# Shaping a minibinder for ripening-related protein 2

The target is ripening-related protein 2 from flowering plants (Mesangiospermae), or possibly one domain of it. Its binding site combines a patch of strands with neighboring loops.

Target sequence: MSHKKMTMSCLVVLALLLATLRPGKGHSCEDCCEAGKAYPTYRCSPPVVAGATRAIMTLNDFDEGGDGGDPSACDAVFHRNSERVVALSTGWYAGGSRCGDRIRIRANGRSVLAKVVDECDREHAFQPPCRNNVVDASQAVWDALGITGEEVGEYGITWSDA

Starting minibinder, 73 residues: EEYEEVDLGLESKDGKYYYTAQVAFNGEDYIAFADRVPKDGKKPPEMLPIFAIAKEKEEAIRLIKEMVKEKYL

Predicted structure:
Amino acid sequence: MSHKKMTMSCLVVLALLLATLRPGKGHSCEDCCEAGKAYPTYRCSPPVVAGATRAIMTLNDFDEGGDGGDPSACDAVFHRNSERVVALSTGWYAGGSRCGDRIRIRANGRSVLAKVVDECDREHAFQPPCRNNVVDASQAVWDALGITGEEVGEYGITWSDA
Amino acid sequence: EEYEEVDLGLESKDGKYYYTAQVAFNGEDYIAFADRVPKDGKKPPEMLPIFAIAKEKEEAIRLIKEMVKEKYL
């Protein structure tokens, strides 16, 4: 059903328009991994597991003049590090389909909502490398999860669409 | 959603770590991840940067086990 590359010229479209399956978040990507193989996470994002997608959380500076560089991909503006915001690896960013949506991050016995504002992009080698299993989070997210000190930087999490 | 933990029966070359898989079904495929677990229990398991996808659970486990052997052993 998701392979609707057919033109509708050969088909009288009844109300298919009403039920045509639309891509869901994290559904497809051009470099997505296939069943029957194992992959390193820098090749493609692992498929979403509803309720608990395993990821590595990293720390990003979203502010103007921060290490993140450019304005956020979703809205072309900088965000303050006091906002609970994240950048997602390309496969989870899903072409912007999650832009403006919330995800729920679980770590350290806590749960935090954060807004997706950016892509953790691997096209720019001068940025910290974003593996395809990364949630790159503002300081406010780290604070809300209660993760401080030497553990800030990389931390194992799960996340879900909220 | 719910992960099943599976001991892969593999150890690191220096004998300090063993490997497990974490396996979940997402409604379409089984997804397997691998963790490296310190035997001394002093640090939490480390999620390895690999995963496998398969239509069958045992196949996902086999694939991730082979990748651990290839990349880390």
């Amino acid at each position: 059903m998701s392979h609707k590359k057919m033109t509708m010229s050969c088909l009288v479209v009844l109300a298919l328009l009403l039920a045509t399956l639309r891509p869901g978040k994290g559904h497809s990507c051009e470099d997505c991994c296939e069943a029957g193989k194992a992959y390193p996470t820098y090749r493609c994002s692992p498929p979403v597991v509803a309720g608990a997608t395993r990821a590595i959380m990293t720390l990003n500076d979203f502010d103007e003049g921060g290490d993140g560089g450019d304005p956020s991909a979703c809205d072309a503006v900088f965000h303050r590090n006091s906002e609970r915001v994240v950048a997602l690896s390309t496969g989870w960013y899903a072409g912007g389909s999650r832009c403006g949506d919330r995800i729920r991050i679980r770590a350290n016995g806590r749960s935090v909502l954060a807004k997706v504002v950016d892509e953790c992009d691997r096209e720019h080698a001068f940025q910290p490398p974003c593996r395809n299993n990364v949630v790159d989070a503002s300081q406010a997210v780290w604070d809300a999860l209660g993760i401080t000190g030497e553990e800030v930087g990389e931390y194992g999490i799960t996340w879900s669409d909220a | 959603e719910e992960y099943e933990e599976v001991d892969l029966g593999l150890e690191s070359k220096d004998g300090k770590y063993y490997y497990t898989a974490q396996v979940a079904f997402n409604g379409e495929d089984y997804i397997a991840f691998a963790d490296r677990v310190p035997k001394d229990g002093k640090k939490p398991p480390e999620m390895l940067p690999i995963f496998a996808i398969a239509k069958e659970k045992e196949e996902a486990i086999r694939l991730i086990k082979e990748m651990v052997k290839e990349k880390y052993l």

All structures and binding effects here are computed, not measured.

At the start, the binder covers target strand residues Arg54 to Ile56 and parts of the stretch from Cys33 to Ala52. Every edit is in the binder. Each mutant is made from, and compared with, the working design, meaning the best design so far.

## Around target Ala35, Tyr39 and Arg54

Mutant 1. What do L48M and K55R do? Binder Leu48 has no steady partner, while Lys55 rests against target Ala35.

Result: Computed binding goes up, and both edits are kept. Met48 finds no steady partner either, and Arg55 only grazes Ala35. Binder Glu2 gains contact with target Ala52, while binder Asn26 leaves target Val49. These small shifts do not clearly explain the gain.

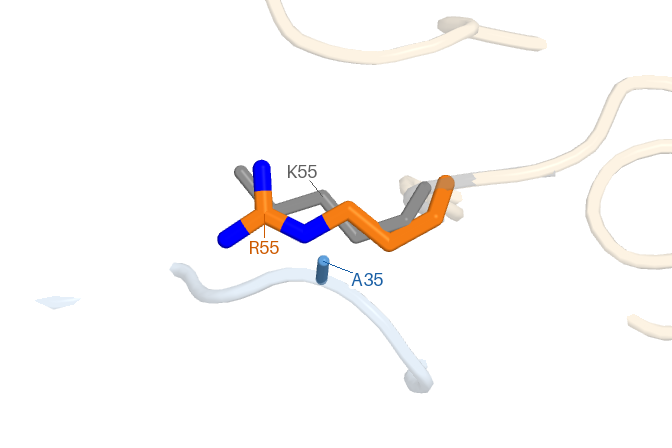
K55R beside target Ala35, with the old side chain gray, the new one orange and the target blue. These views use one predicted model apiece and draw its polar contacts as dashes; the description keeps to bonds found in a majority of the models.

Mutant 2. How do Q22I, D35I and L63Y fare? Binder Gln22 touches target Arg54, binder Asp35 forms a salt bridge with that arginine, and Leu63 lies against target Gly36 and Lys37.

Result: Predicted binding is greatly reduced, with no reliable placement of the binder, and the edits are dropped. Removing polar partners from a charged arginine may be costly, or the tyrosine may crowd the target.

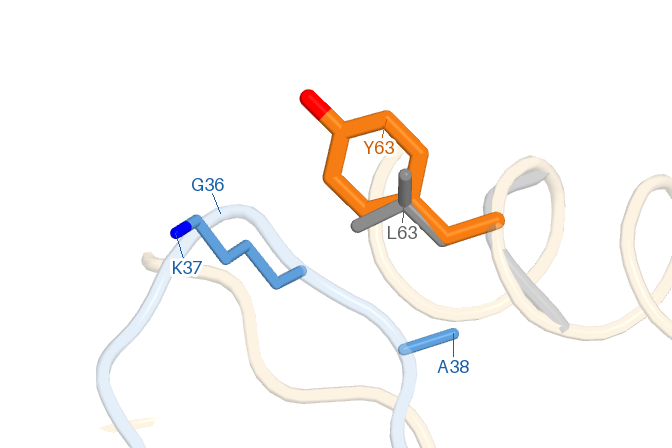
L63Y laid onto the earlier pose, near target Gly36, Lys37 and Ala38.

Mutant 3. What follows from Q22M and M67Y? Gln22 meets target Arg54, and Met67, on the binder's helix, covers target Ala38, Tyr39 and Pro40.

Result: Predicted binding is essentially unchanged, so the working design stays. Both new side chains keep the same partners, suggesting that these positions allow some variety.

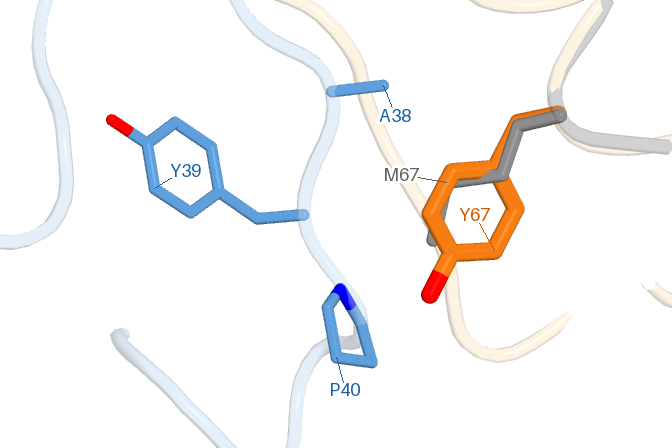
M67Y beside target Ala38, Tyr39 and Pro40.

## Binder loops at the target's strands and Val49

Mutant 4. What happens with P44R and M47L? Pro44 makes no lasting contact, while Met47 lies across target Arg54, Ala55 and Ile56.

Result: The pair is expected to help and joins the working design. Arg44 forms a salt bridge with target Glu151 and leans on target Tyr155, while Leu47 keeps the methionine's partners. The new charge pair is a plausible cause, though neither edit is tested alone.

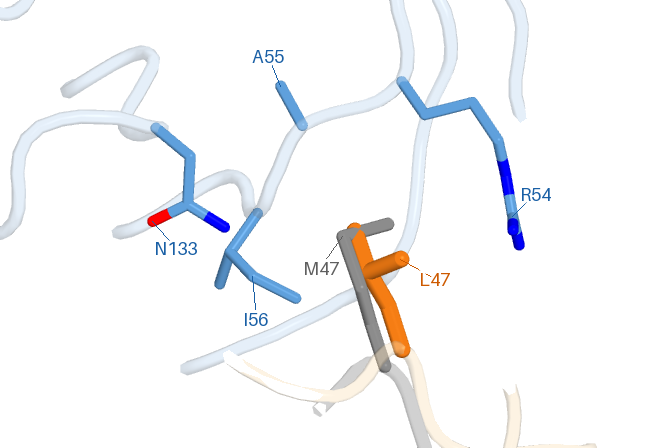
M47L with target Arg54, Ala55, Ile56 and Asn133.

Mutant 5. Where do E2P, E28K and D29N lead? In the current model neither glutamate holds a steady contact, and Asp29 just brushes target Ala35.

Result: Predicted binding is improved, and all three edits carry forward. Pro2 settles against target Val49 and Ala52, and binder Ala24 regains a contact with Val49 lost in mutant 4. Lys28 and Asn29 add no contacts. Proline's nonpolar ring may suit this small hydrophobic patch, although the binder's lower negative charge could also matter.

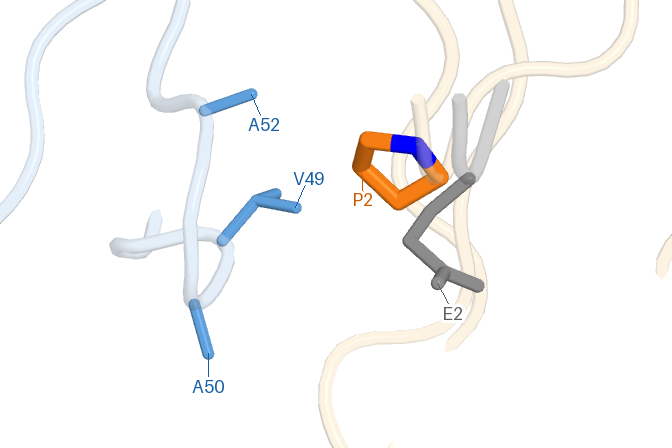
E2P near target Val49, Ala50 and Ala52.

## Along target Cys33 to Pro47

Mutant 6. What is the effect of R44E, F51L and M67L? Binder Arg44 engages target Glu151 and Tyr155, and Met67 covers target Ala38 to Pro40. Phe51 nestles among target Cys33, Tyr39, Thr41 and Cys44 to Pro47, with a backbone hydrogen bond to Tyr39.

Result: Computed binding goes down sharply, the pose becomes uncertain, and the mutant is discarded. Glutamate would probably repel Glu151, and leucine may cover less of the surface that the aromatic ring occupies.

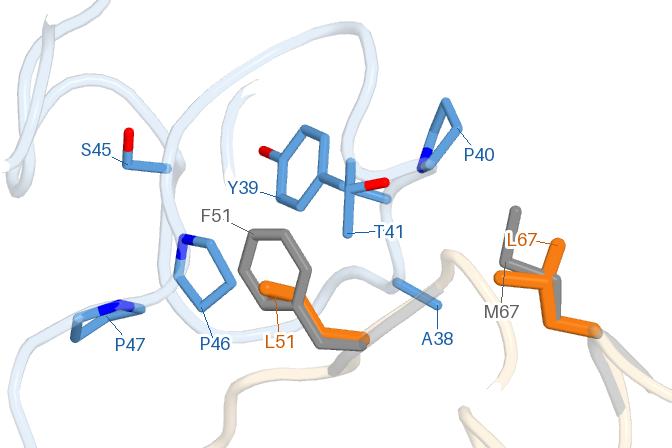
F51L and M67L with target Ala38 to Thr41 and Ser45 to Pro47.

Mutant 7. How does the design respond to A52R and L63K? Binder Ala52 touches target Ala38, and Leu63 meets target Gly36 and Lys37.

Result: These edits are expected to hurt and are not kept. Neither new side chain finds a steady partner. The binder shifts, losing the backbone hydrogen bonds from its Pro49 and Phe51 to target Thr41 and Tyr39. Long, positive side chains may fit poorly so close to target Lys37.

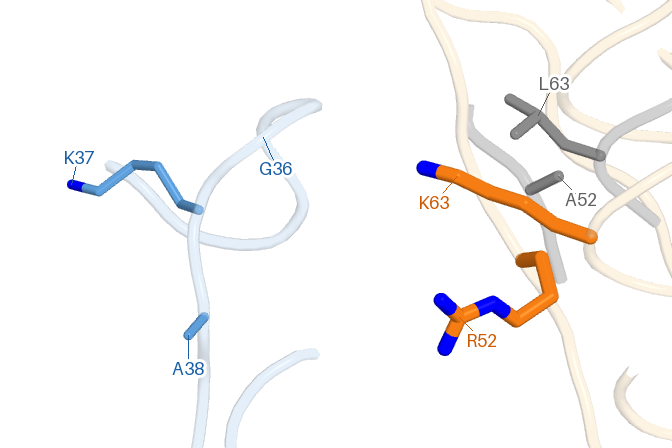
L63K and A52R near target Gly36, Lys37 and Ala38.

Mutant 8. What does I53V do alone? Ile53 contacts target Cys33, Glu34, Ala35 and Pro47, and its backbone hydrogen-bonds to target Gly36 and Lys37.

Result: Computed binding holds about level, and Ile53 stays. Valine loses Cys33 but keeps the rest, so isoleucine's extra carbon seems to add little here.

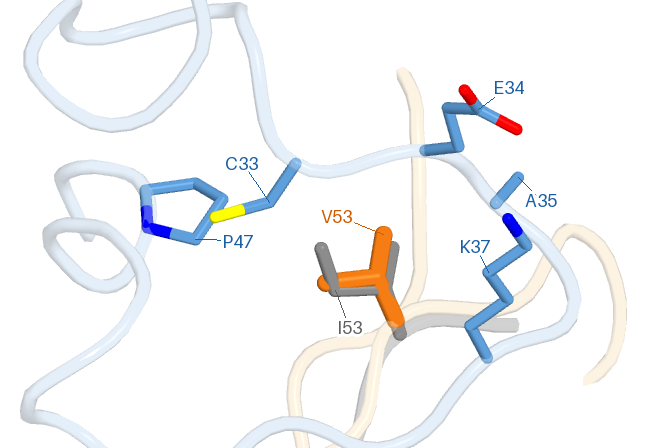
I53V among target Cys33 to Ala35, Lys37 and Pro47.

## Around target Arg54, and the binder's helix

Mutant 9. What comes of Y3F, L47I and L63I? Tyr3 lies against target Val49, Ala52 and Arg54 and hydrogen-bonds to the backbone of that alanine. Leu47 spans target Arg54 to Ile56, and Leu63 touches target Gly36 and Lys37.

Result: Predicted binding is reduced by a wide margin, and the edits are set aside. Phe3 keeps its neighbors but has no hydroxyl for the hydrogen bond. Ile47 trades target Ala55 and Ile56 for Gly156, while Ile63 adds target Ala38. The lost bond and the altered fit on the strand are both plausible causes.

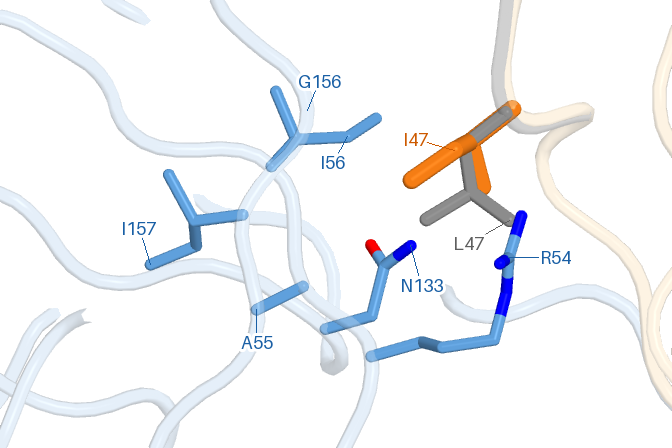
L47I with target Arg54 to Ile56, Asn133, Gly156 and Ile157.

Mutant 10. What about E1D, F33V and I53V together? Glu1 skims target Ala52, and Phe33 touches target Pro46 and Arg54. Ile53 still meets target Cys33 to Lys37 and Pro47.

Result: Computed binding goes up, making this the working design. Asp1 has no steady partner, Val33 keeps only Arg54, and Val53 again gives up target Cys33. The contacts do not explain the gain. Since I53V alone changes little, the other edits or the combination probably matter.

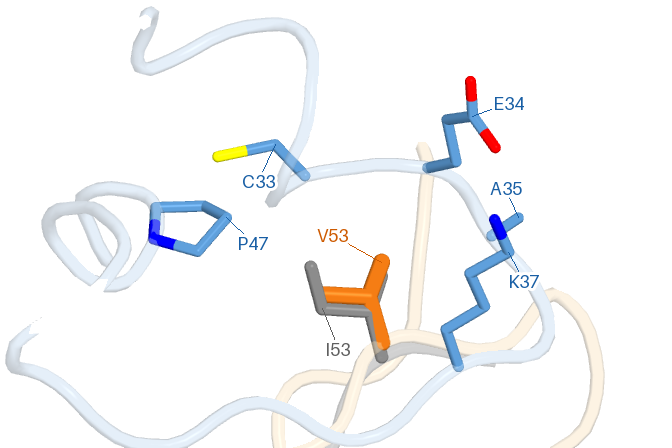
I53V beside target Cys33, Glu34, Ala35, Lys37 and Pro47.

Mutant 11. How do Y3L and L47Y turn out? Tyr3 now hydrogen-bonds to the target backbone at both Ala52 and Arg54, and Leu47 covers target Arg54 to Ile56.

Result: The pair is expected to hurt badly and is dropped, with no dependable pose emerging. A leucine side chain cannot supply those hydrogen bonds, and tyrosine may be too bulky at binder position 47.

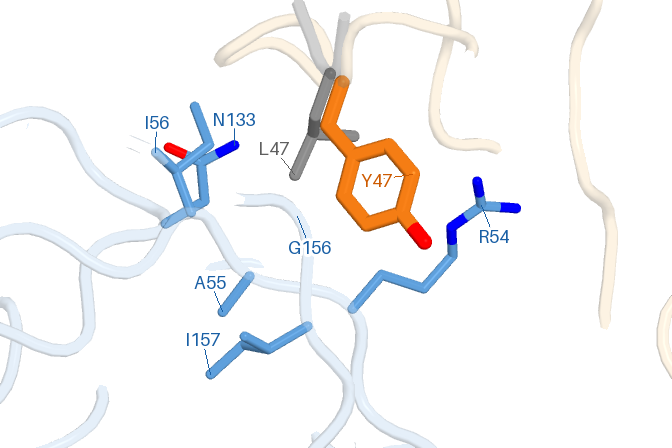
L47Y near target Arg54 to Ile56, Asn133, Gly156 and Ile157.

Mutant 12. What do E66D and K71L do? Both positions lie on the binder's helix, without lasting target contacts.

Result: Predicted binding is reduced, so neither edit stays. The new residues also lack steady partners, leaving the contacts no help as an explanation. Aspartate favors helices less than glutamate does, so the binder's own fold may suffer.

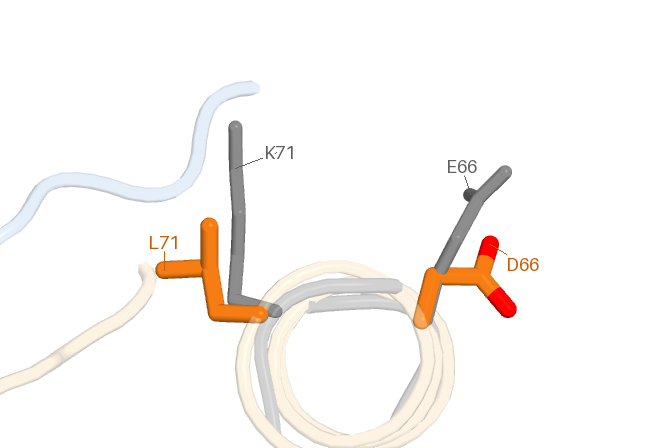
K71L and E66D, with no target residue close enough to draw.

Mutant 13. What happens with A24V, L47R and L63M? Ala24 touches target Val49, Leu47 rests on target Arg54 to Ile56, and Leu63 meets target Gly36 and Lys37.

Result: Computed binding goes far down, and the working design stands. The binder cannot be placed with confidence. Repulsion between the new Arg47 and target Arg54 is one possibility, though the other edits may contribute.

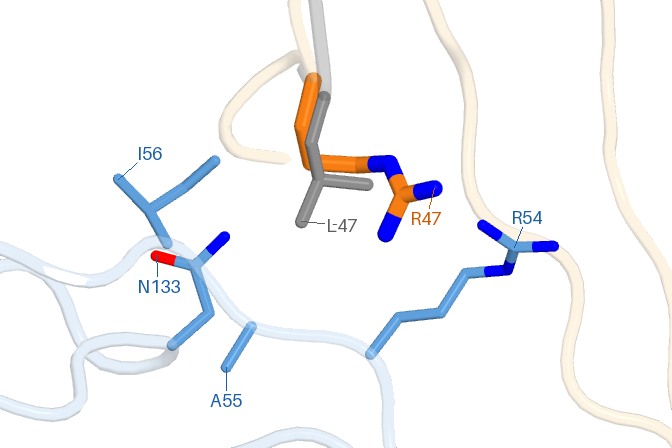
L47R beside target Arg54, Ala55, Ile56 and Asn133.

Mutant 14. Where do Y3K, F51I and R55W take the design? Tyr3 bonds to the backbone of target Ala52 and Arg54. Phe51 contacts target Tyr39, Thr41 and Cys44 to Pro47, and binder Arg55 grazes target Ala35.

Result: Predicted binding is much reduced, no trustworthy pose is found, and the edits are rejected. Losing two aromatic rings with broad contacts probably matters, but an effect of the large tryptophan cannot be excluded.

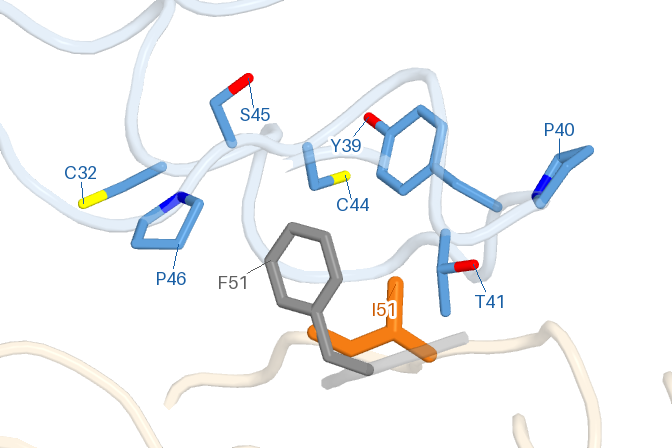
F51I with target Cys32, Tyr39 to Thr41 and Cys44 to Pro46.

## The target loops at Ala35 and Asn132

Mutant 15. What does A54E do alone? Binder Ala54, on the fourth strand, only lightly touches target Ala35 and Gly36.

Result: The edit is expected to help and is adopted. Glu54 rests against Ala35, while binder Val53 loses target Glu34, Ala35 and its backbone bond to Gly36. No salt bridge appears for Glu54, so its longer side chain may help by reseating this edge of the binder.

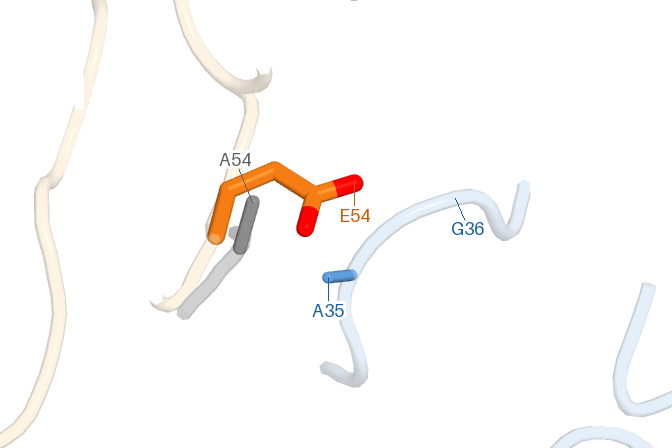
A54E beside target Ala35 and Gly36.

Mutant 16. What follows from V53I, which restores the starting residue? Val53 now touches only target Pro47.

Result: Computed binding goes down steeply, with no reliable pose, and valine stays. The two residues are about equal in mutant 8, so the edits adopted since then may have left less room for isoleucine. The contacts do not settle this.

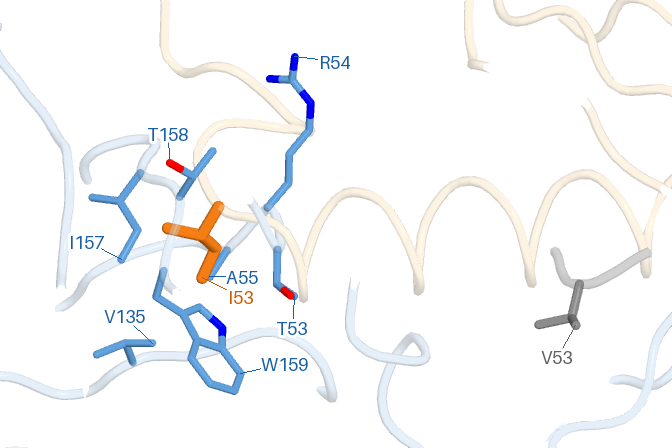
V53I laid onto the earlier pose, with target Thr53 to Ala55, Val135 and Ile157 to Trp159.

Mutant 17. How do Y3E, L47I and M48I fare? Tyr3 meets target Val49, Ala52 and Arg54, and Leu47 spans target Arg54 to Ile56. The backbone of binder Met48 now hydrogen-bonds to target Asn133.

Result: The trio is expected to hurt severely and is discarded. With the pose uncertain, new contacts cannot be read. As in mutants 9 and 11, changing Tyr3 and Leu47 together may disrupt the fit around Arg54.

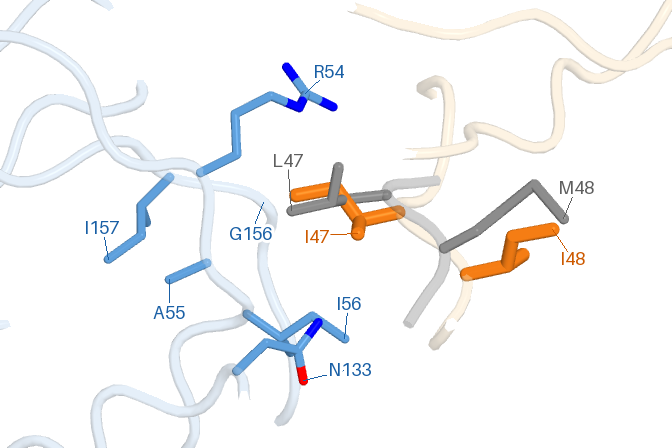
L47I and M48I near target Arg54 to Ile56, Asn133, Gly156 and Ile157.

Mutant 18. What is the effect of P49A and E54Y? Pro49 touches target Arg131, and its backbone hydrogen-bonds to target Asn132. Binder Glu54 sits against target Ala35.

Result: Predicted binding is reduced, and neither edit is kept. Ala49 preserves both contacts, while Tyr54 meets target Gly36 instead of Ala35. The binder loop may loosen without proline, or tyrosine may suit this edge less well.

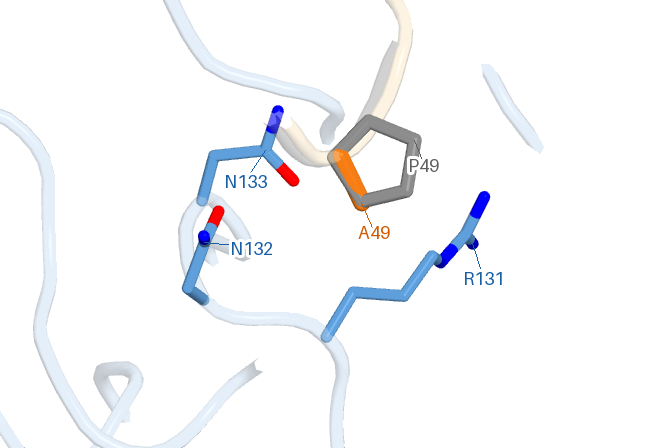
P49A beside target Arg131, Asn132 and Asn133.

## The whole interface

The best design overall is mutant 15, with predicted binding far above the start and a confidently modelled interface. It carries E1D, E2P, E28K, D29N, F33V, P44R, M47L, L48M, I53V, A54E and K55R.

Final sequence: DPYEEVDLGLESKDGKYYYTAQVAFNGKNYIAVADRVPKDGKKRPELMPIFAVEREKEEAIRLIKEMVKEKYL

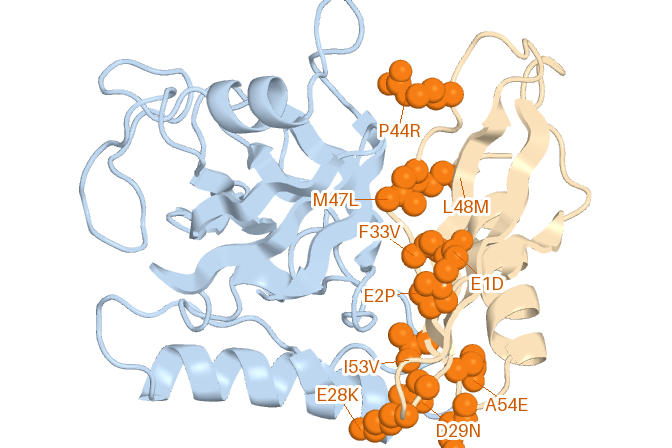
The final complex, with the target pale blue, the binder pale orange and side chains that differ from the start as orange spheres.

Around target Arg54, the predictions favor binder Tyr3, whose ring and hydroxyl both find partners, and the nonpolar Leu47. Target Val49 takes compact hydrophobic partners in binder Pro2, Ala24 and Ile31, while target Glu151 pairs with the positive binder Arg44.

Along the target's loops, the models favor an aromatic binder Phe51 over target Cys44 to Pro47, a small Val53 beside it, Glu54 against target Ala35, and Leu63 against target Gly36. The backbone of binder Met48 and Pro49 adds hydrogen bonds to target Asn133 and Asn132.

The predictions argue against like charges facing target Arg54, Glu151 or Lys37, against removing the rings at binder positions 3 and 51, and against isoleucine at position 53 in the final setting. Only binder positions 53 and 54 are tested alone, so the other preferences are inferred from contacts and combined edits.